# A helical minibinder against a DUF2240 family protein

## The starting design and how it sits

The starting design is an 87-residue helical minibinder, modelled against a largely helical patch of its target, a DUF2240 family protein from Methanomicrobiales.

Target sequence: MTLRTTIAAPFRHTRKSGMKKNELVYYYALDRKWMSTDQANQLLRRAEEDGLLKQESGIFSPAFDTAAVTIPVGFKPTSAIFERNDPMQELIGRIARARKVEETEIVAEMNKVIREGFDTHLLPPAALVVLAKKYHVSCDDLRDPLRQALRKA

Starting binder sequence: SLTPEERKKLLAELEVITQKVMAVAAELLIESDPKKIEAYKKILAERMKEYIDFVKKNFPPEDAKIPLKKLEKAAKIIADALAASNQ

Computed backbone of the complex, before any changes:
Amino acid sequence: MTLRTTIAAPFRHTRKSGMKKNELVYYYALDRKWMSTDQANQLLRRAEEDGLLKQESGIFSPAFDTAAVTIPVGFKPTSAIFERNDPMQELIGRIARARKVEETEIVAEMNKVIREGFDTHLLPPAALVVLAKKYHVSCDDLRDPLRQALRKA
Amino acid sequence: SLTPEERKKLLAELEVITQKVMAVAAELLIESDPKKIEAYKKILAERMKEYIDFVKKNFPPEDAKIPLKKLEKAAKIIADALAASNQ
């Protein structure tokens, strides 16, 4: 996935630890011409929602170590960076990999937890967290997206 | 025993209480801040007590067994998950 690379690029190239919204939109849309102005605004909203950017007093800063990101020579993002990953699907994948089973088996186990969890009243994001805890699979970085999915459901 | 109409009304009221219990349980399971975890545990206990009190007050003892068992099973699932996260 190139989302982290796309977010890191302006901070690496400018050597700034924080940038204003207009500076970032200018970088993406006018300087690099990677995307439209509307797409740049969408990217910033998504990055903040996904916990990749923080905003304080109108200044965006990365929430991850941008120096650790590899930026290939001639890097240009594709439209795939605008596809939003479902945090539940991500966690199902992690559990399946840790258990060395198919994702369908994890979904079946989640549905069993939901059935037994107060006659299906246990919400799916919470049931999945129960499985993650049971199998010692980290979901710390997914906590905020899962909470949003919980409250949206 | 209850009439079918009385049972339907009580089950509808119990459904609202059940949703309140499980909403807090879900927030507790996802939360990582120790202070918020303790606050959610207190709220969960209060809502579970509300559930138990409602069932015992309104259902004959025979009819109360199933809803109380459902709550007990849910409480065990939540407790086991919390214990696992304490590693």

All structures and outcomes here are computed predictions, not experimental measurements.

Every target residue discussed is numbered above 100, and lower numbers belong to the binder. The binder surrounds the target's loop residue Phe118 with Thr18 and Met22 from helix 1, Tyr51 from helix 2, and Lys70, Leu71 and Ala74 from helix 3. Nearby, Glu15 hydrogen-bonds to target His121.

Further along helix 1, Ala26, Leu29 and Ile30 rest on the target's helices, while Glu27 and the loop residue Glu31 form salt bridges with target Arg151 and Arg147, respectively. The later turns of helix 3 lie against target Glu116, Val130 and Lys133.

Each trial mutates the reference, meaning the best binder so far, and is compared with it.

## The end of helix 1 and its loop

Q: Does changing leucine 29 to threonine and lysine 70 to leucine favour binding or disfavour it?

A: Strongly disfavours it, in the prediction. In the reference, Leu29 touches target Val130, and Lys70 on helix 3 lies against Phe118 while pairing with Asp119. The mutant cannot be placed reliably, so its contacts are unknown. Threonine offers less hydrophobic surface and leucine cannot form a salt bridge, so either could be responsible.

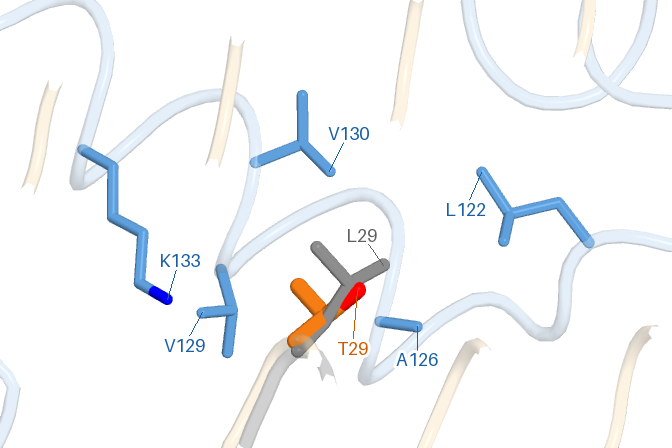
Leucine 29 to threonine near target Ala126, Val129 and Val130, with the old side chain gray, the new one orange and target residues blue. Throughout, dashed lines are the polar contacts of just the one model drawn; some don't hold up in repeat predictions, and the text doesn't count them.

Q: True or false: changing leucine 29 to methionine and serine 32 to valine weakens binding.

A: True, predicted binding is weaker. Leu29 normally meets target Val130, and Ser32 in the loop hydrogen-bonds to Arg143. No dependable arrangement emerges for the mutant. Valine lacks serine's hydroxyl and methionine is more flexible than leucine, but their effects cannot be separated.

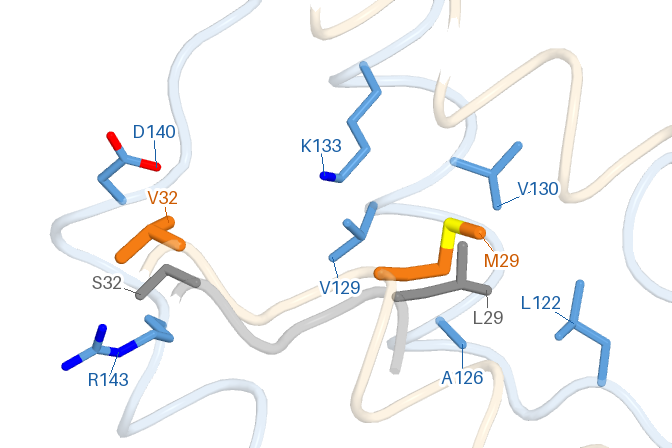
Leucine 29 to methionine and serine 32 to valine, with target residues including Val130, Asp140 and Arg143.

Q: Estimate whether changing leucine 29 to tryptophan and isoleucine 30 to tryptophan improves, impairs, or maintains binding.

A: It is predicted to impair binding severely. Beside Leu29 on target Val130, Ile30 nestles among Arg143, Leu146, Arg147 and Leu150. With both replaced, the binder's position becomes uncertain. Two large rings plausibly overfill a space that accommodates smaller branched side chains.

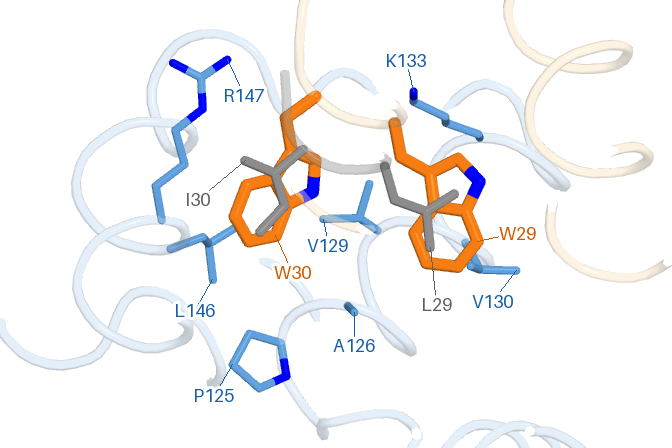
Leucine 29 and isoleucine 30 each to tryptophan, near target Val129, Val130, Leu146 and Arg147.

## The contact faces of helices 1 and 3

Q: Does changing lysine 70 to arginine favour binding or disfavour it?

A: Neither, it seems: predicted binding is about the same. The arginine on helix 3 keeps the salt bridge with target Asp119 but no longer leans on Phe118. Retaining the positive charge may be enough in this setting. The starting design remains the reference.

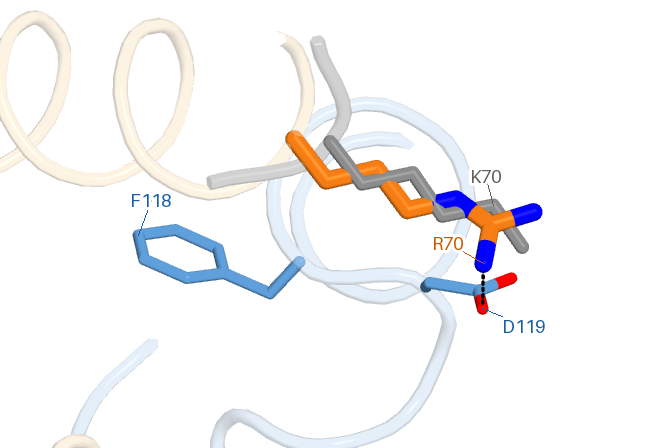
Lysine 70 to arginine beside target Phe118 and Asp119.

Q: True or false: changing alanine 26 to glycine makes the design a weaker binder.

A: False, it becomes a stronger binder in the model. Ala26 on helix 1 presses against target Leu150, whereas glycine only grazes Ala126 and Leu150. Glycine usually destabilizes a helix, but losing the methyl group may let this one settle more comfortably against the target. Gly26 is carried into the new reference.

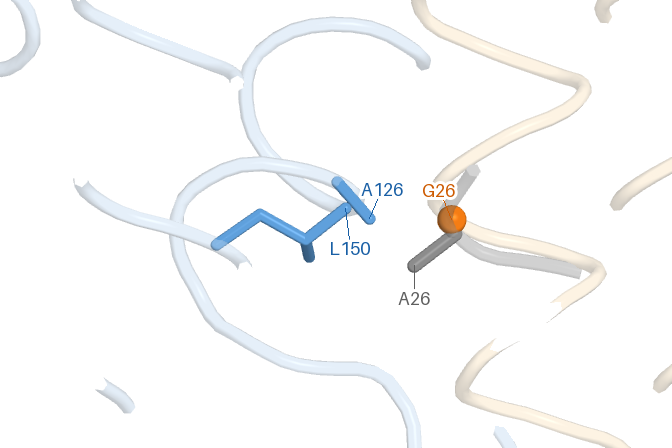
Alanine 26 to glycine opposite target Ala126 and Leu150.

Q: Estimate whether changing alanine 81 to isoleucine improves, impairs, or maintains binding.

A: It likely maintains binding, by the prediction. Both side chains reach target Val130 from helix 3. Elsewhere, Ile30 gains Pro125, Ala126 and Val129 but leaves Arg147, and Ile77 loses Glu116 and Val130. These gains and losses may offset each other. The reference keeps Ala81.

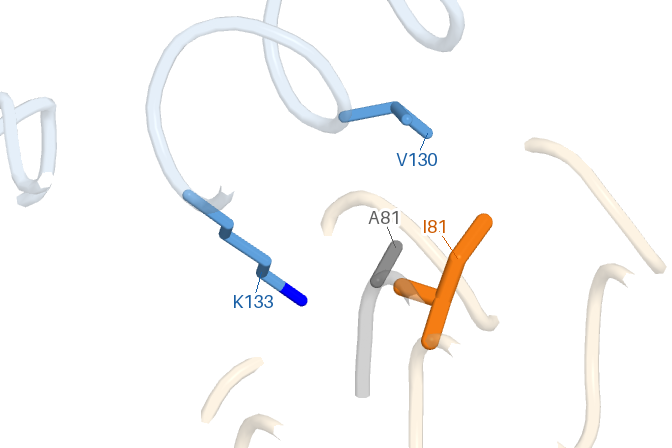
Alanine 81 to isoleucine beside target Val130 and Lys133.

Q: Does changing methionine 22 to leucine and isoleucine 30 to glutamate favour binding or disfavour it?

A: Heavily disfavours it, as computed. In the reference, Met22 contacts target Phe118, His121 and Leu122, while Ile30 fills the site by Leu146 and Leu150 and makes a backbone hydrogen bond to Arg143. The mutant yields no trustworthy complex. Burying a charge beside leucines could be costly despite the nearby arginines, though Leu22 may contribute too.

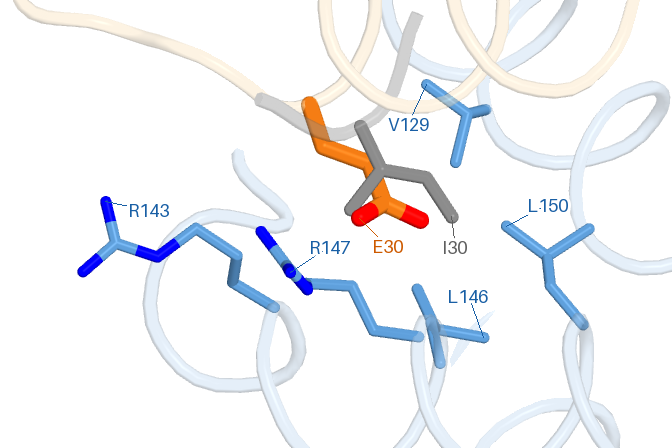
Isoleucine 30 to glutamate among target Arg143, Leu146, Arg147 and Leu150.

## Around the target's Phe118

Q: True or false: changing valine 21 to isoleucine and methionine 22 to glutamate weakens binding.

A: True, modelled binding is much weaker. On helix 1, Ile21 meets target Phe118, which valine only brushes. Glu22 still touches Phe118 and His121 but loses Leu122. Glu15 also parts from His121, and Tyr51 from Phe118. A charge in this hydrophobic cluster is the likelier cause, although neither mutation is tested alone.

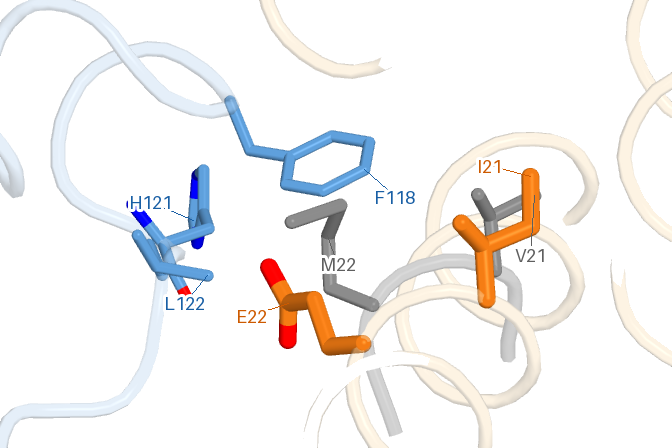
Valine 21 to isoleucine and methionine 22 to glutamate against target Phe118, His121 and Leu122.

Q: Estimate whether changing leucine 71 to isoleucine improves, impairs, or maintains binding.

A: It is expected to impair binding. Leu71 reaches target Phe118 from helix 3, but isoleucine makes no lasting contact, and Thr18 and Tyr51 lose the ring as well. At Arg143, a hydrogen bond from Ser32 replaces the backbone one from Ile30. Because these side chains are isomers, the result suggests that shape matters here as well as hydrophobicity.

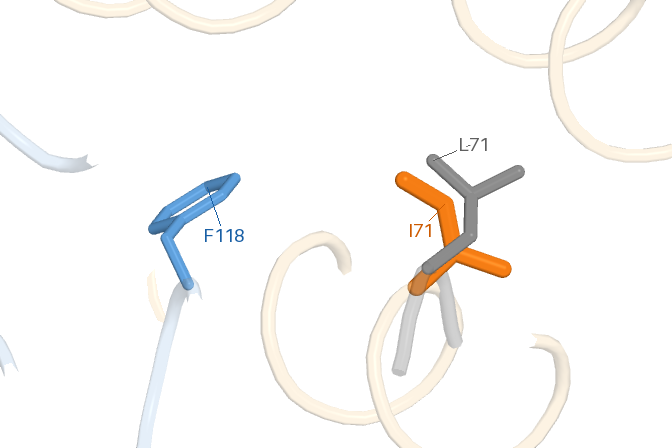
Leucine 71 to isoleucine next to target Phe118.

## The rim of the interface and the middle of helix 1

Q: Does changing serine 32 to glutamate and alanine 84 to glutamine favour binding or disfavour it?

A: Disfavours it, according to the model. Ser32 in the loop rests on target Arg143, whereas glutamate sits near the similarly charged Asp140. On helix 3, Gln84 trades alanine's contact with Lys133 for contact with Lys134 and a hydrogen bond to its backbone. Repulsion may outweigh that new bond, but the pair leaves this unresolved.

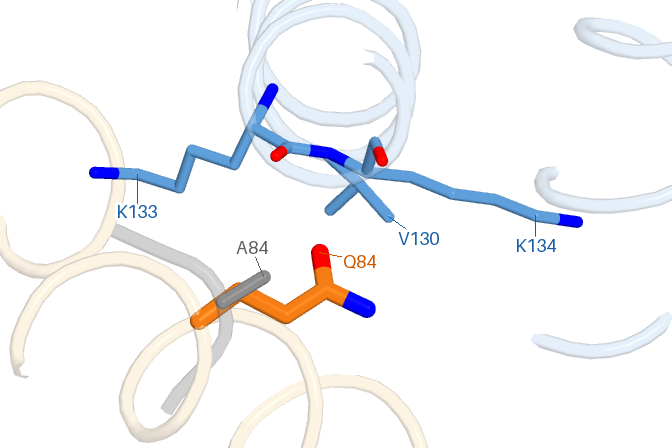
Alanine 84 to glutamine near target Val130, Lys133 and Lys134.

Q: True or false: changing glutamate 15 to asparagine and glycine 26 to serine gives a weaker binder.

A: True, it is predicted to be weaker. The shorter Asn15 scarcely reaches target His121 and loses the hydrogen bond, while Ser26 presses on Leu150 much as alanine does. Either the missing bond or renewed bulk at position 26 could explain the decline.

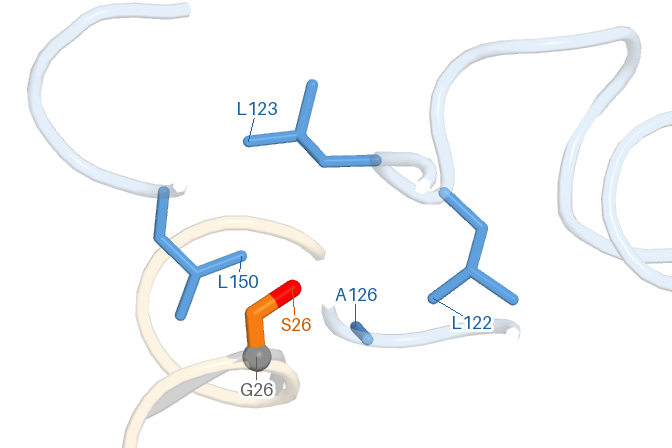
Glycine 26 to serine facing target Leu122, Leu123, Ala126 and Leu150.

Q: Estimate whether changing threonine 18 to valine and proline 67 to histidine improves, impairs, or maintains binding.

A: It likely improves binding, as modelled. Val18 touches target Phe118 and His121 just as threonine does, and position 67 has no persistent target contact with either residue. Ser85 gains a hydrogen bond to Lys133. A methyl in place of a hydroxyl may suit the aromatic patch, or removing proline may steady helix 3. Both mutations join Gly26 in the reference.

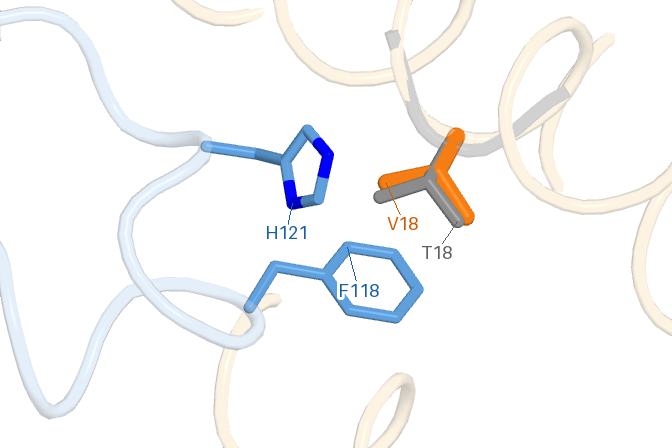
Threonine 18 to valine against target Phe118 and His121.

Q: Does changing valine 18 to threonine and serine 85 to glutamate favour binding or disfavour it?

A: Disfavours it, in the prediction. Thr18 retains the contacts with target Phe118 and His121, and Glu85, late in helix 3, replaces the hydrogen bond to Lys133 with a salt bridge. The result fits a preference for a nonpolar residue at position 18, but a cost from Glu85 cannot be excluded.

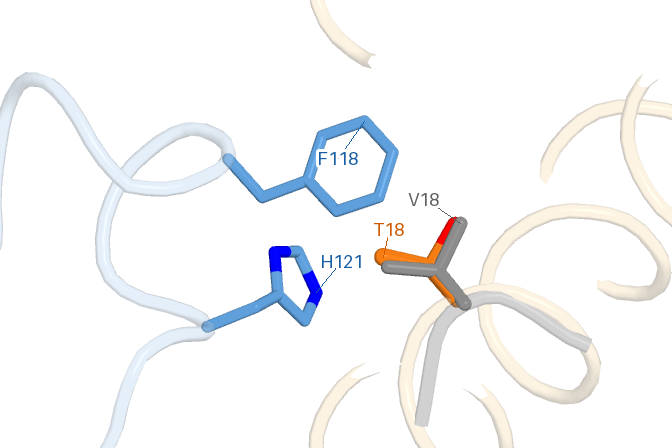
Valine 18 to threonine beside target Phe118 and His121.

## Behind the contact face

Q: True or false: changing valine 16 to proline and lysine 41 to alanine weakens binding.

A: False, computed binding becomes stronger. Neither position 16 on helix 1 nor position 41 on helix 2 holds a target contact, before or after, so the contacts do not explain the gain. Proline usually disrupts helices, which makes this a poor basis for a general rule. Both mutations enter the reference.

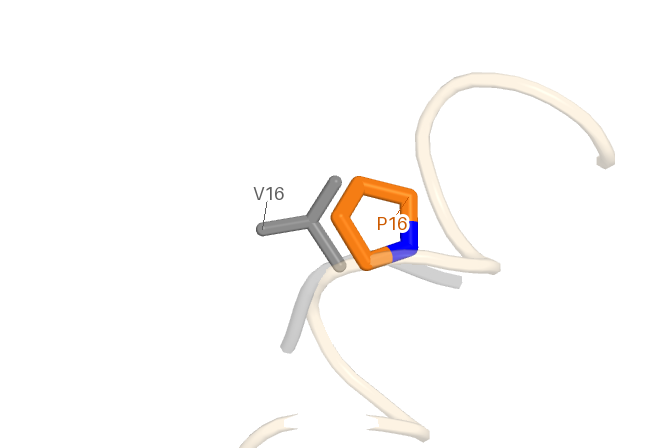
Valine 16 to proline, with no target residue near enough to be drawn.

## The salt bridges

Q: Estimate whether changing glutamate 31 to arginine improves, impairs, or maintains binding.

A: It is predicted to impair binding greatly. Glu31 in the loop pairs with target Arg147, and after the charge reversal the binder has no convincing placement. The likely reason is that attraction turns to repulsion on a surface that also carries Arg143 and Arg151.

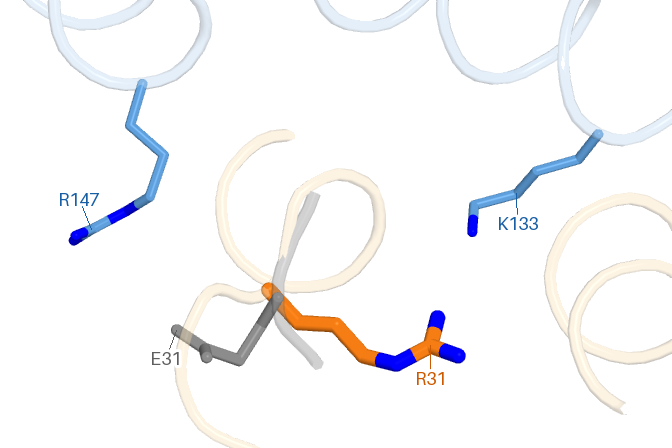
Glutamate 31 to arginine near target Lys133 and Arg147.

Q: Does changing lysine 70 to arginine in the present reference favour binding or disfavour it?

A: Disfavours it, as modelled. Like lysine, arginine touches target Phe118 and pairs with Asp119, so the contacts offer no explanation. The same mutation is roughly neutral in the starting design, suggesting that its effect depends on the surrounding sequence.

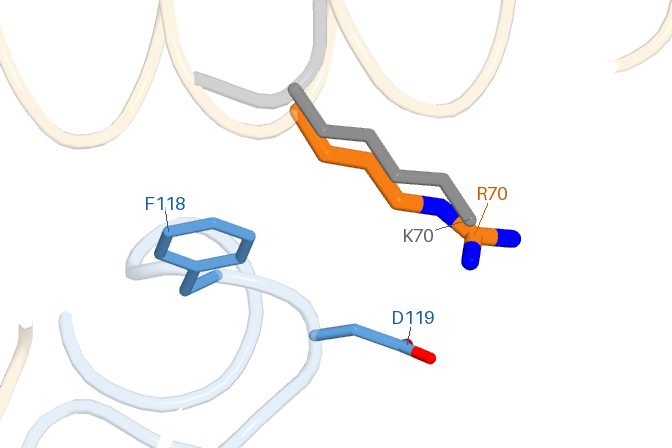
Lysine 70 to arginine with target Phe118 and Asp119.

## Helix 1 against the target's helices

Q: True or false: changing glycine 26 to alanine and leucine 29 to methionine makes the design a weaker binder.

A: True, it is predicted to be far weaker. Where glycine only skims target Ala126 and Leu150, alanine presses on Leu123 and Leu150. Met29 leaves Val130 for Leu122 and a backbone hydrogen bond to Lys133. Ile30 exchanges Arg147 for Pro125 and Val129, and Ile77 loses Glu116 and Val130. Helix 1 may be pushed into a poorer fit, although similar shifts of Ile30 and Ile77 accompany alanine 81 to isoleucine without a clear cost.

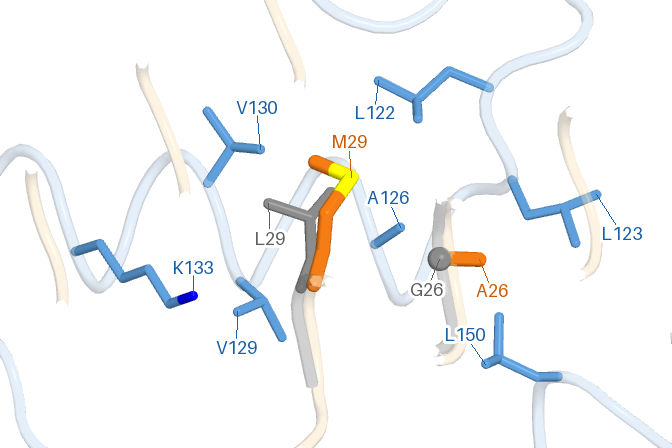
Glycine 26 to alanine and leucine 29 to methionine among target Leu122, Leu123, Val130, Lys133 and Leu150.

## The whole interface

The best design carries valine 16 to proline, threonine 18 to valine, alanine 26 to glycine, lysine 41 to alanine and proline 67 to histidine. Its predicted binding is far better than that of the starting design, and its interface is modelled with confidence.

Final binder sequence: SLTPEERKKLLAELEPIVQKVMAVAGELLIESDPKKIEAYAKILAERMKEYIDFVKKNFPPEDAKIHLKKLEKAAKIIADALAASNQ

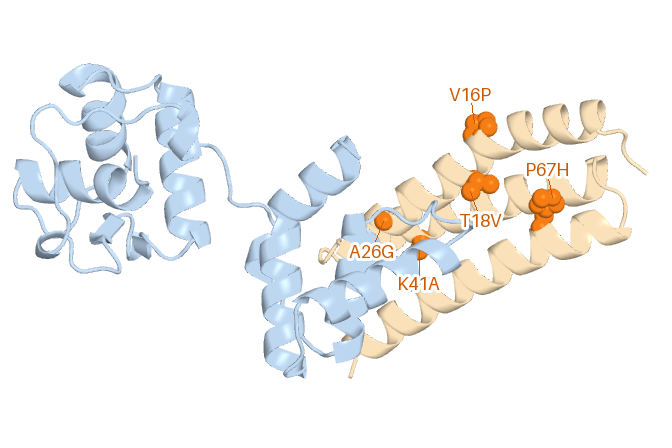
The final complex, with the target pale blue, the binder pale orange and side chains that differ from the start as orange spheres.

The predictions favour a binder that covers two hydrophobic areas. Around target Phe118, these residues are Val18, Met22, Tyr51, Leu71 and Ala74, with leucine preferred to isoleucine at position 71. On the target's helices, Leu29, Ile77 and Ala81 cover Val130, while Ile30 sits by Leu146 and Leu150. Between the areas, position 26 does best as glycine, the only gain traced to a single mutation. Val18 with His67, and Pro16 with Ala41, are supported only as pairs.

Around these areas, the favoured design keeps complementary polar partners: Glu15 for target His121, Glu27 for Arg151, Lys70 for Asp119, and Glu31 for Arg147. The predictions argue clearly against a positive charge at position 31. With less certainty, because the mutations come in pairs, they also discourage replacing Leu29, putting a charge at 22 or 30, adding large rings at 29 and 30, and placing an acidic side chain at 32 near target Asp140.